# Nanobody substitutions against RecX

The target was regulatory protein RecX.

Target sequence: MSARTPAGRVLSEQPEDSPTAVDQAADPLAVAREIALRQLTVRARSRQELAKALARKGVPEATAEQVLDRLTEVGLIDDAAFARDWLAAGGRRQRSRRALMAELGEKGVDREIIQDAVAELDSDQDYAVARAYAERKAVSLARLEPQVRYRRLTGALARRGFPSSVVAQVAREVLADLDVLDGGELEV

Starting nanobody, numbered sequentially along the chain: DVQLVESGGGLVQPGGSLRLSCAASGFTINSYTTGWFRQAPGKEREFIGAILRTDVFPYYAVSEKGRFTISRDNSKNTLYLQMNSLRPEDTAVYYCAAMDPSYRGGFPEGFAYWGQGTLVTVSS

This is the structural model for those sequences.
Amino acid sequence: MSARTPAGRVLSEQPEDSPTAVDQAADPLAVAREIALRQLTVRARSRQELAKALARKGVPEATAEQVLDRLTEVGLIDDAAFARDWLAAGGRRQRSRRALMAELGEKGVDREIIQDAVAELDSDQDYAVARAYAERKAVSLARLEPQVRYRRLTGALARRGFPSSVVAQVAREVLADLDVLDGGELEV
Amino acid sequence: DVQLVESGGGLVQPGGSLRLSCAASGFTINSYTTGWFRQAPGKEREFIGAILRTDVFPYYAVSEKGRFTISRDNSKNTLYLQMNSLRPEDTAVYYCAAMDPSYRGGFPEGFAYWGQGTLVTVSS
Repeated sequence: MSARTPAGRVLSEQPEDSPTAVDQAADPLAVAREIALRQLTVRARSRQELAKALARKGVPEATAEQVLDRLTEVGLIDDAAFARDWLAAGGRRQRSRRALMAELGEKGVDREIIQDAVAELDSDQDYAVARAYAERKAVSLARLEPQVRYRRLTGALARRGFPSSVVAQVAREVLADLDVLDGGELEV
Repeated sequence: DVQLVESGGGLVQPGGSLRLSCAASGFTINSYTTGWFRQAPGKEREFIGAILRTDVFPYYAVSEKGRFTISRDNSKNTLYLQMNSLRPEDTAVYYCAAMDPSYRGGFPEGFAYWGQGTLVTVSS
């Protein structure tokens, strides 16, 4: 009389295995996909944010993984792109880099993905800022000898704190572009 | 060159039905996420629904109440919008749109290619 285990009642914990409703309307994958897509129409999400949203709606883990894999395959889930966008938006609002990275970790983005996104953004920013400065500075150097232009430009860039590889690359590119545009400048 | 051309708009009475077509050229329609939007006079553009690339099931905006059906005919490279039980508030320019397969991010923001639109007028 301890456990009441009649043959038919042992299955009461399992879902009904007799479908009596419209199968298309009851498809667990279609329901789960709709939940995930609704989240994505608001904004981009990390995979873990979507996994949590599906779990809160009672979607079984296996079904959720199938939906999340499919959405990743078609590009609507991309934690690397999510991390890059999160850091860029936060940087434009002058928020702490450390705080933004912590938020991404809290959202379940892998640490190596976060670190790669930071490195990529810093590299893009350094080059863009250095290039813009060098183009302005090179105008004031246009009458100098080529080797003097290079020394002055690289010095100016270095004093602003750009990495040496960025300094050398930017200086070469900007001065080469200037020489092409001013190709007849040294006529005698 | 990616192009989308809507057709099938026109004047229809309330309670009527209309099927819009969107002919795609320059790409294979099931290789892009494609969908429908509308813009009523003086209103913001409204997302209706879309079919994800290489998928067969449409996704509809939360505000959609089941009167509209999106389908795709890959052999004709065409997307369709079947509209039933039309009401005067459905009067709008209807746009077909496509999302580049390389896009990553939020769902409605990725639609980069647009048709010229087709006007649907539901007269009272």

All structures and outcomes here were computed, not measured, with each outcome judged at the predicted interface.

## 1. M99R

The starting design served as the first parent. M99R replaced its CDR3 methionine, which lay against target Leu76. The substitution seemed to leave predicted affinity lower. No reliable pose emerged, but a charge may have been hard to accommodate beside leucine in this parent.

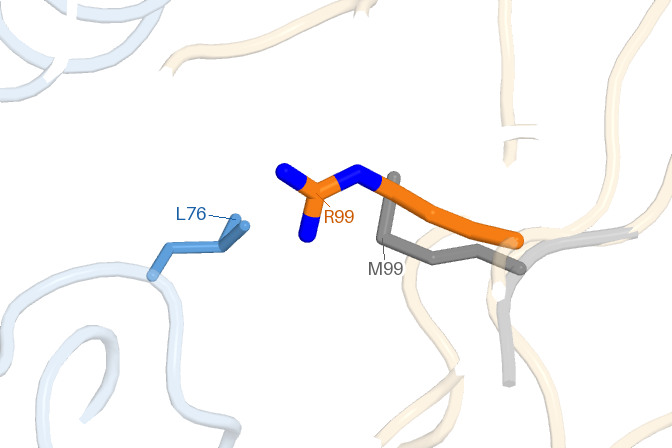
M99R overlaid on the parent's pose near target Leu76, with the old side chain gray, the new one orange and the target blue. The close-ups each come from a single predicted structure, whose polar contacts are dashed; only those that persist from model to model count as bonds in the text.

## 2. L52M

L52M changed a CDR2 leucine that touched target Leu37 and Leu76. The modelled complex appeared less stable than the parent's. The mutant could not be placed with confidence; flexible methionine perhaps fitted this hydrophobic patch less well than branched leucine.

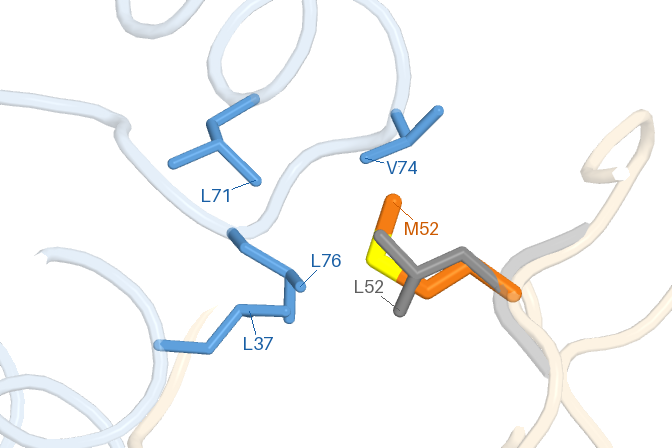
L52M on the parent's pose, with target Leu37, Leu71, Val74 and Leu76.

## 3. Y59Q

Y59Q removed a CDR2 ring resting on target Glu34 and Leu37. Against the parent, it conferred diminished predicted binding. The pose was uncertain, leaving no contacts to explain the loss.

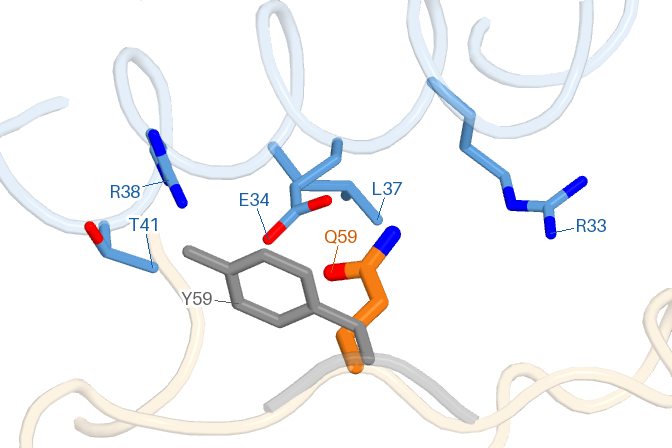
Y59Q on the parent's pose, near target Glu34 and Leu37.

## 4. R104I, G105N, P108T

In CDR3, Arg104 touched target Gly75 and formed a salt bridge with Asp78, Gly105 grazed target Ala44, Gly75 and Leu76, and Pro108 met target Thr41. Replacing all three seemed to lower predicted affinity. No dependable pose resulted. Losing the salt bridge was a plausible cause, though not an isolated one.

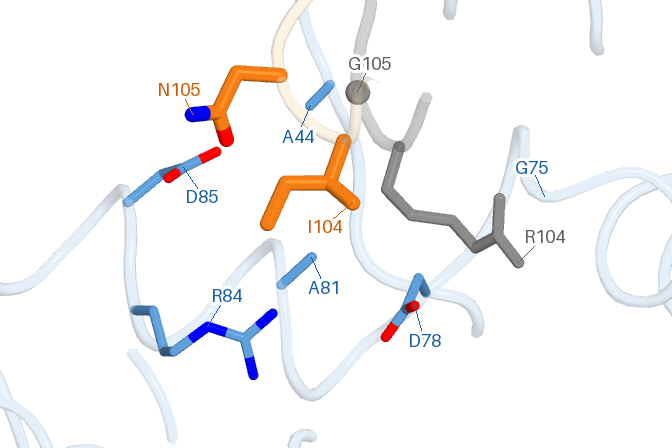
R104I and G105N on the parent's pose, near target Ala44, Gly75 and Asp78.

## 5. G106S, F107L

Binder Gly106 brushed target Ala44, while binder Phe107 lay across target Leu40, Thr41 and Leu76. With G106S and F107L, the predicted complex appeared less stable than the parent's. Its geometry was unresolved, and neither substitution could be blamed alone.

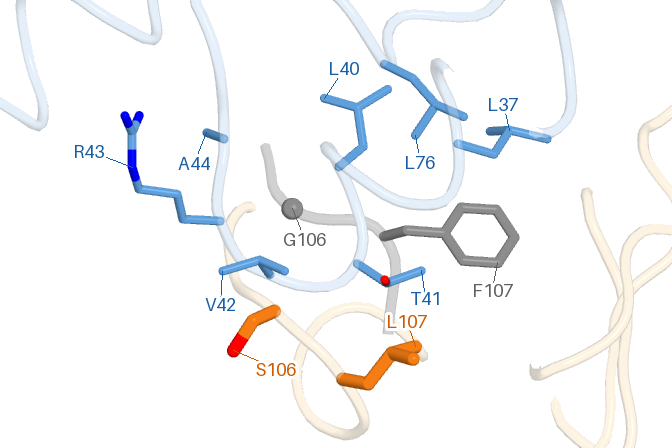
G106S and F107L on the parent's pose, near target Leu40, Thr41, Ala44 and Leu76.

## 6. M99R, R104G, G106S

This mutant altered the CDR3 residues that touched target Leu76, paired with Asp78 and skimmed Ala44. Together the substitutions weakened predicted binding relative to the parent. No clear pose formed, and the missing salt bridge may again have contributed.

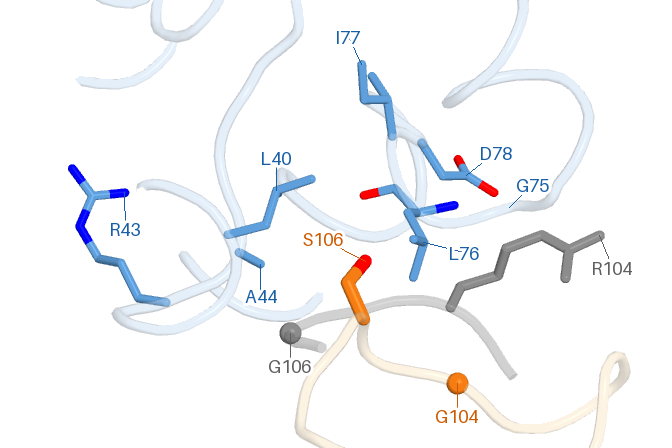
R104G and G106S on the parent's pose, near target Ala44, Gly75 and Asp78.

## 7. G106S, P108L

Binder Gly106 scarcely reached target Ala44, and binder Pro108 sat against target Thr41. G106S with P108L seemed to raise predicted affinity, and this mutant became the parent. In a shifted pose, the serine met target Arg43, while the leucine only grazed Thr41. Replacing both glycine and proline probably reshaped the loop, though their contributions could not be separated.

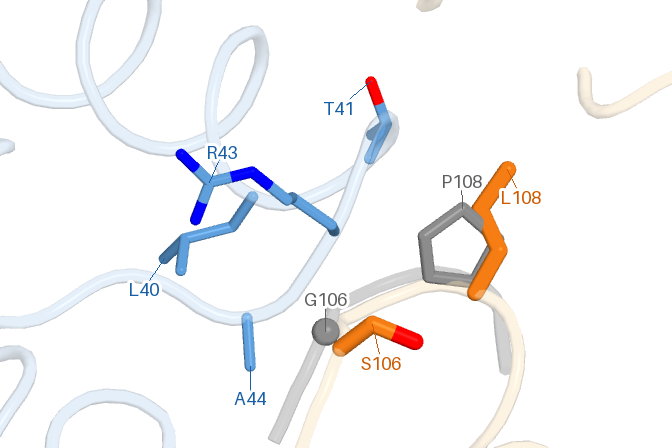
G106S and P108L near target Thr41, Arg43 and Ala44, with the old binder overlaid on the new pose.

## 8. M99R

In the new parent, binder Met99 still contacted target Leu76. Carrying M99R, the modelled complex appeared about as stable as the parent's, and the substitution was not kept. Arginine retained the contact as the pose shifted, and binder Leu52 reached target Arg33. Arginine's aliphatic stem may have stood in for methionine here.

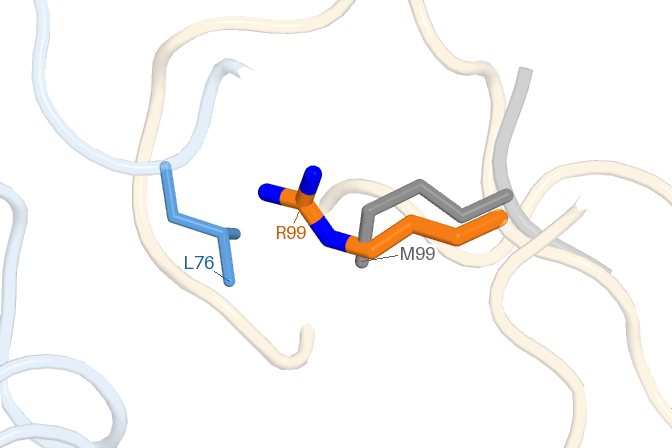
M99R beside target Leu76.

## 9. P58A, R104G

Binder Pro58 had no steady contact, whereas binder Arg104 touched target Gly75 and Ala81 and paired with Asp78. Judged against the parent, P58A with R104G greatly diminished predicted binding. No trustworthy pose remained. The parent's contacts made the arginine the likelier cause.

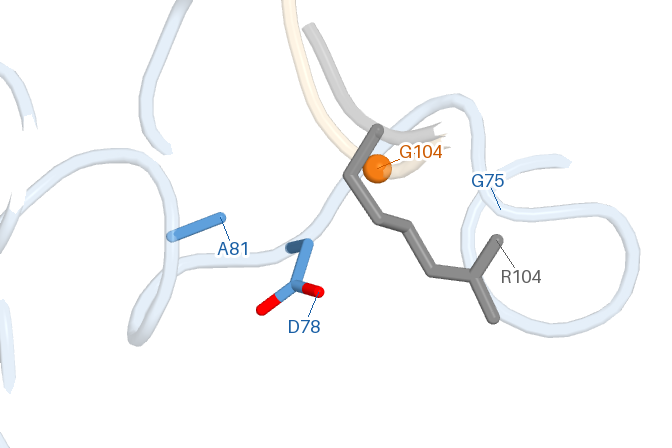
R104G with target Gly75, Asp78 and Ala81.

## 10. R104G, L108P

R104G removed the same salt bridge, and L108P restored proline where the binder's leucine brushed target Thr41. Predicted affinity seemed far lower. The binder's placement was uncertain, but a second large loss involving R104G suggested that the charge pair mattered.

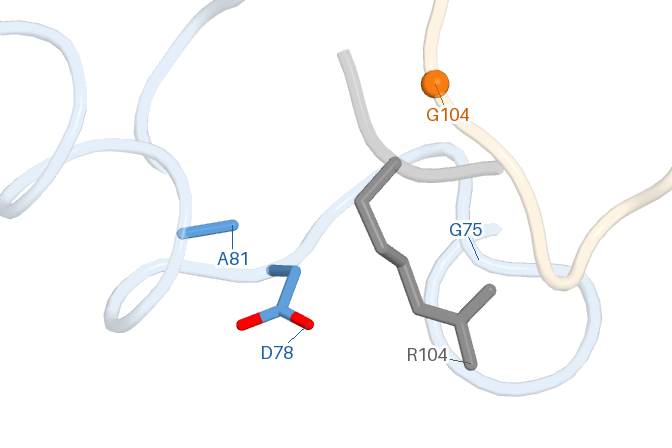
R104G on the parent's pose, with target Gly75, Asp78 and Ala81.

## 11. Y59N

Binder Tyr59 now lay along target Glu34, Leu37, Arg38 and Thr41. With Y59N, the predicted complex appeared far more stable, and this mutant became the parent.

The asparagine made no steady contact, but the pose shifted. Framework Phe47 gained target Leu37 and Thr41, and binder Leu52 traded target Leu37 for Arg33. Binder Arg53 lost a hydrogen bond to the backbone of target Glu73, and binder Arg104 lost packing against target Asp78. The benefit probably came from this resettling. Ring removal alone seemed an incomplete explanation, since glutamine had fared worse in the earlier parent.

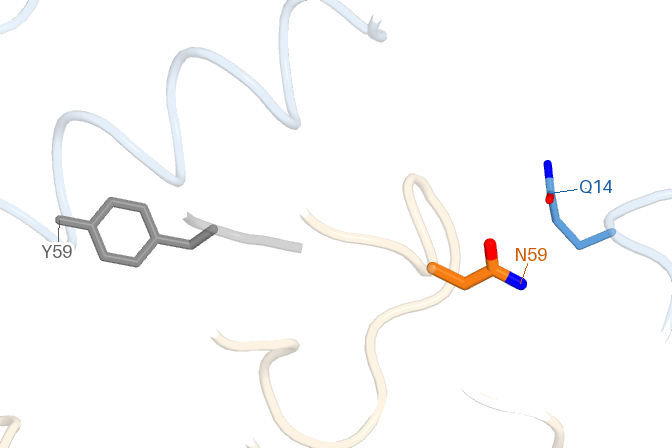
Y59N with target Gln14, the old binder overlaid on the new pose.

## 12. R53Y, P58S

In CDR2, Arg53 touched target Val74, and Pro58 now nestled against target Leu29, Ala30 and Arg33. R53Y with P58S conferred much weaker predicted binding than the parent's. No pose was reliable; a bulky ring, a loosened backbone or both may have disturbed the loop.

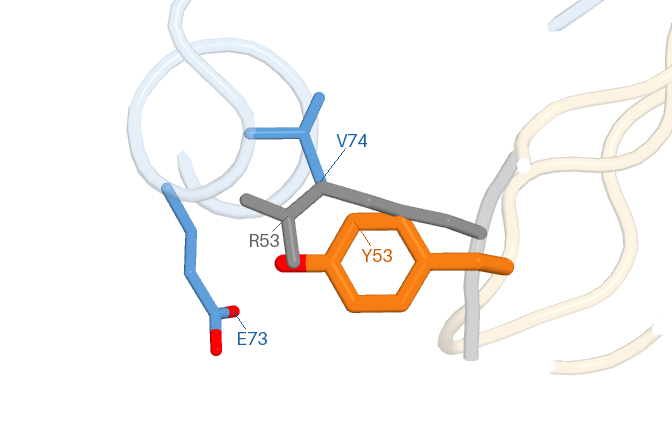
R53Y on the parent's pose, with target Glu73 and Val74.

## 13. M99R

M99R again replaced the binder methionine beside target Leu76. This time it seemed to leave predicted affinity far lower. The mutant had no well-defined pose. Tolerance for this charge apparently depended on how each parent sat on the target.

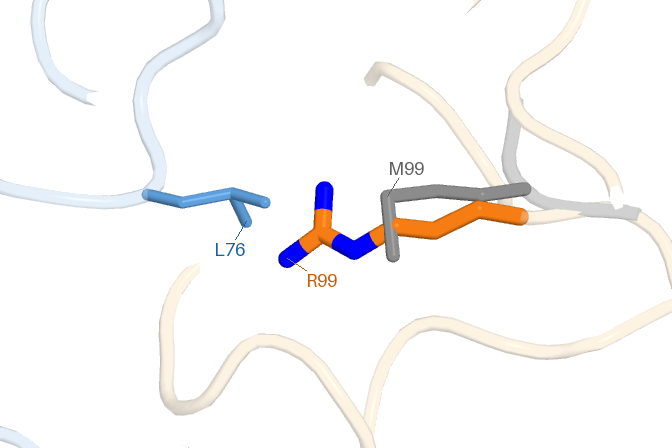
M99R on the parent's pose, beside target Leu76.

## 14. L52W, P58Y

Binder Leu52 contacted target Arg33, Leu71 and Val74, and binder Pro58 contacted target Leu29, Ala30 and Arg33. With aromatics at both positions, the modelled complex appeared far less stable than the parent's. No convincing pose emerged, possibly because the rings crowded CDR2 off the helices.

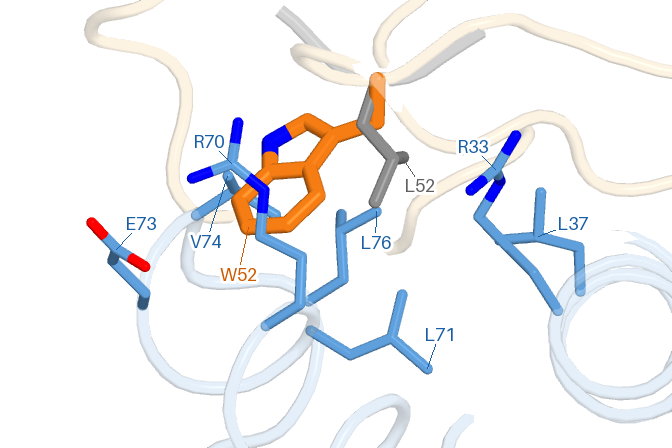
L52W on the parent's pose, near target Arg33, Leu71 and Val74.

## 15. A50M, P58W, M99I

Binder Ala50 lightly touched target Arg33 and Leu37, while the binder's Pro58 and Met99 held the contacts just described. The three substitutions sharply diminished predicted binding. The binder adopted a different pose, with the tryptophan against target Ala138, Val174, Asp177, Leu181 and Leu186, the new methionine grazing Leu181, and the isoleucine without a steady partner. The enlarged CDR2 perhaps no longer fitted the original site.

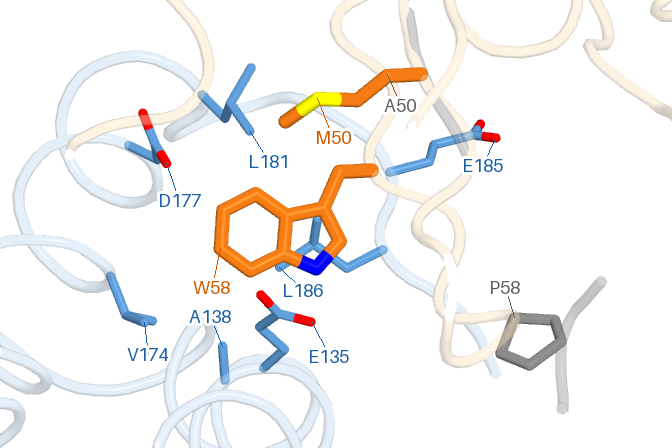
P58W and A50M near target Ala138, Val174 and Leu181, with the old binder overlaid on the new pose.

## 16. A50V, D55E, F107L

In the binder, Ala50 skimmed target Arg33 and Leu37, Asp55 formed a salt bridge with target Arg33, and Phe107 covered target Leu37, Leu40, Thr41 and Leu76. The substitutions seemed to leave predicted affinity higher, and all three were carried forward.

In a shifted pose, the valine met target Leu37 and hydrogen-bonded through its backbone to Arg33. The glutamate kept the salt bridge and added packing, while the leucine retained target Leu40 and Leu76. Binder Arg53 and Gly105 gained hydrogen bonds to the backbones of target Glu73 and Gly75, respectively, although binder Phe47 lost target Leu37 and binder Leu52 lost target Arg33. Modest size changes may have improved the overall fit, but none was isolated.

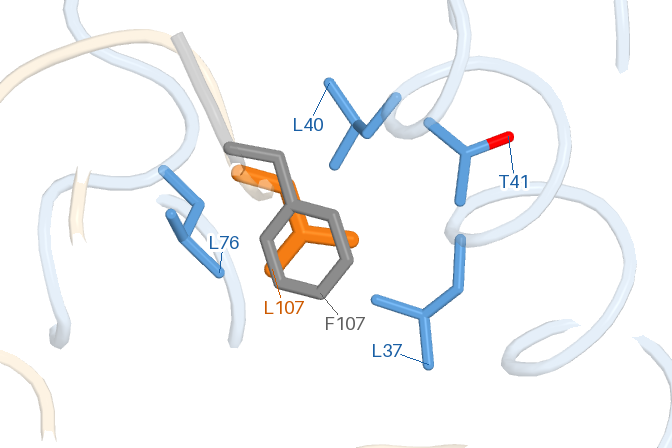
F107L with target Leu37, Leu40, Thr41 and Leu76, the old binder overlaid on the new pose.

## 17. L52V, S106R

Binder Leu52 rested on target Leu71 and Val74, and binder Ser106 on target Ala44. Carrying L52V and S106R, the predicted complex appeared far less stable than the parent's. The arginine kept target Ala44, but the valine reached only Val74. CDR2 shifted toward target Arg70, losing hydrogen bonds to Arg33 and Glu73. Valine may have been too short, though the arginine could also have contributed.

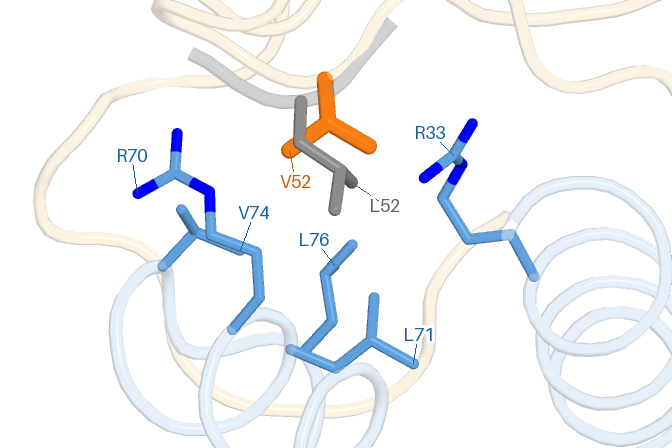
L52V near target Arg70, Leu71 and Val74.

## 18. T54G, R104G

Binder Thr54 lay against target Glu73 and Val74, and binder Arg104 touched target Gly75 and paired with Asp78. Against the parent, the two glycines greatly reduced predicted binding. Binder Gly54 made no steady contact, and Gly104 only grazed the target. As the pose shifted, binder Arg53 and Asn59 gained hydrogen bonds, but Val50 lost its contacts and Leu52 left target Leu71. The new bonds apparently could not replace the lost packing and salt bridge.

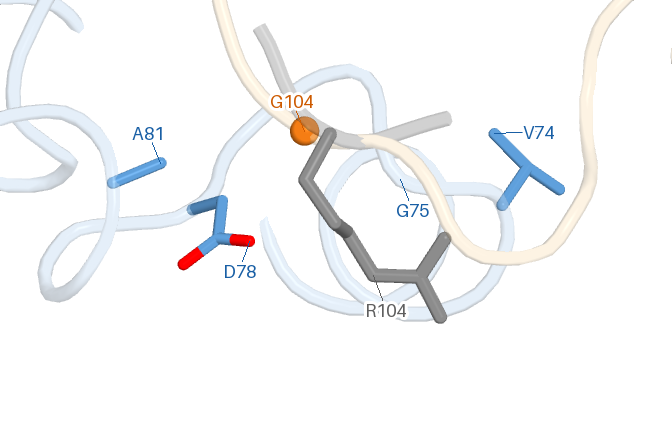
R104G with target Val74, Gly75, Asp78 and Ala81.

## What the predictions favored

The best design was mutant 16, carrying A50V, D55E, Y59N, G106S, F107L and P108L. It was predicted to bind far better than the start, with a confidently modelled interface.

Final sequence: DVQLVESGGGLVQPGGSLRLSCAASGFTINSYTTGWFRQAPGKEREFIGVILRTEVFPNYAVSEKGRFTISRDNSKNTLYLQMNSLRPEDTAVYYCAAMDPSYRGSLLEGFAYWGQGTLVTVSS

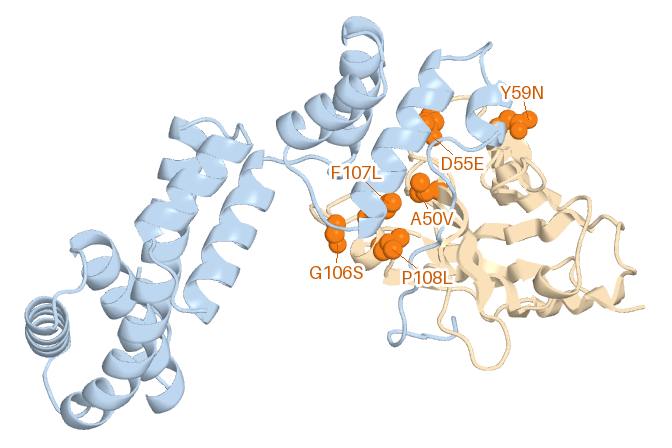
The final complex, with the target pale blue, the binder pale orange and side chains that differ from the start as orange spheres.

The predictions favored a hydrophobic center flanked by salt bridges. Medium-sized nonpolar side chains at binder Val50, Leu52, Met99 and Leu107 covered target Leu37, Leu40, Leu71, Val74 and Leu76. An acid at binder position 55 paired with target Arg33, and an arginine at binder position 104 with target Asp78.

Around these, binder Arg53 and Thr54 held target Glu73 and Val74, while binder Gly105, Ser106 and Leu108 followed target Gly75, Ala44 and Thr41, respectively. Asparagine was favored at binder position 59 despite making no steady contact.

The predictions argued against replacing binder Leu52 or Arg104, adding large rings to CDR2, or placing arginine at position 99. Much of that evidence came from combined substitutions, and the same substitution could fare differently once the parent's pose had shifted.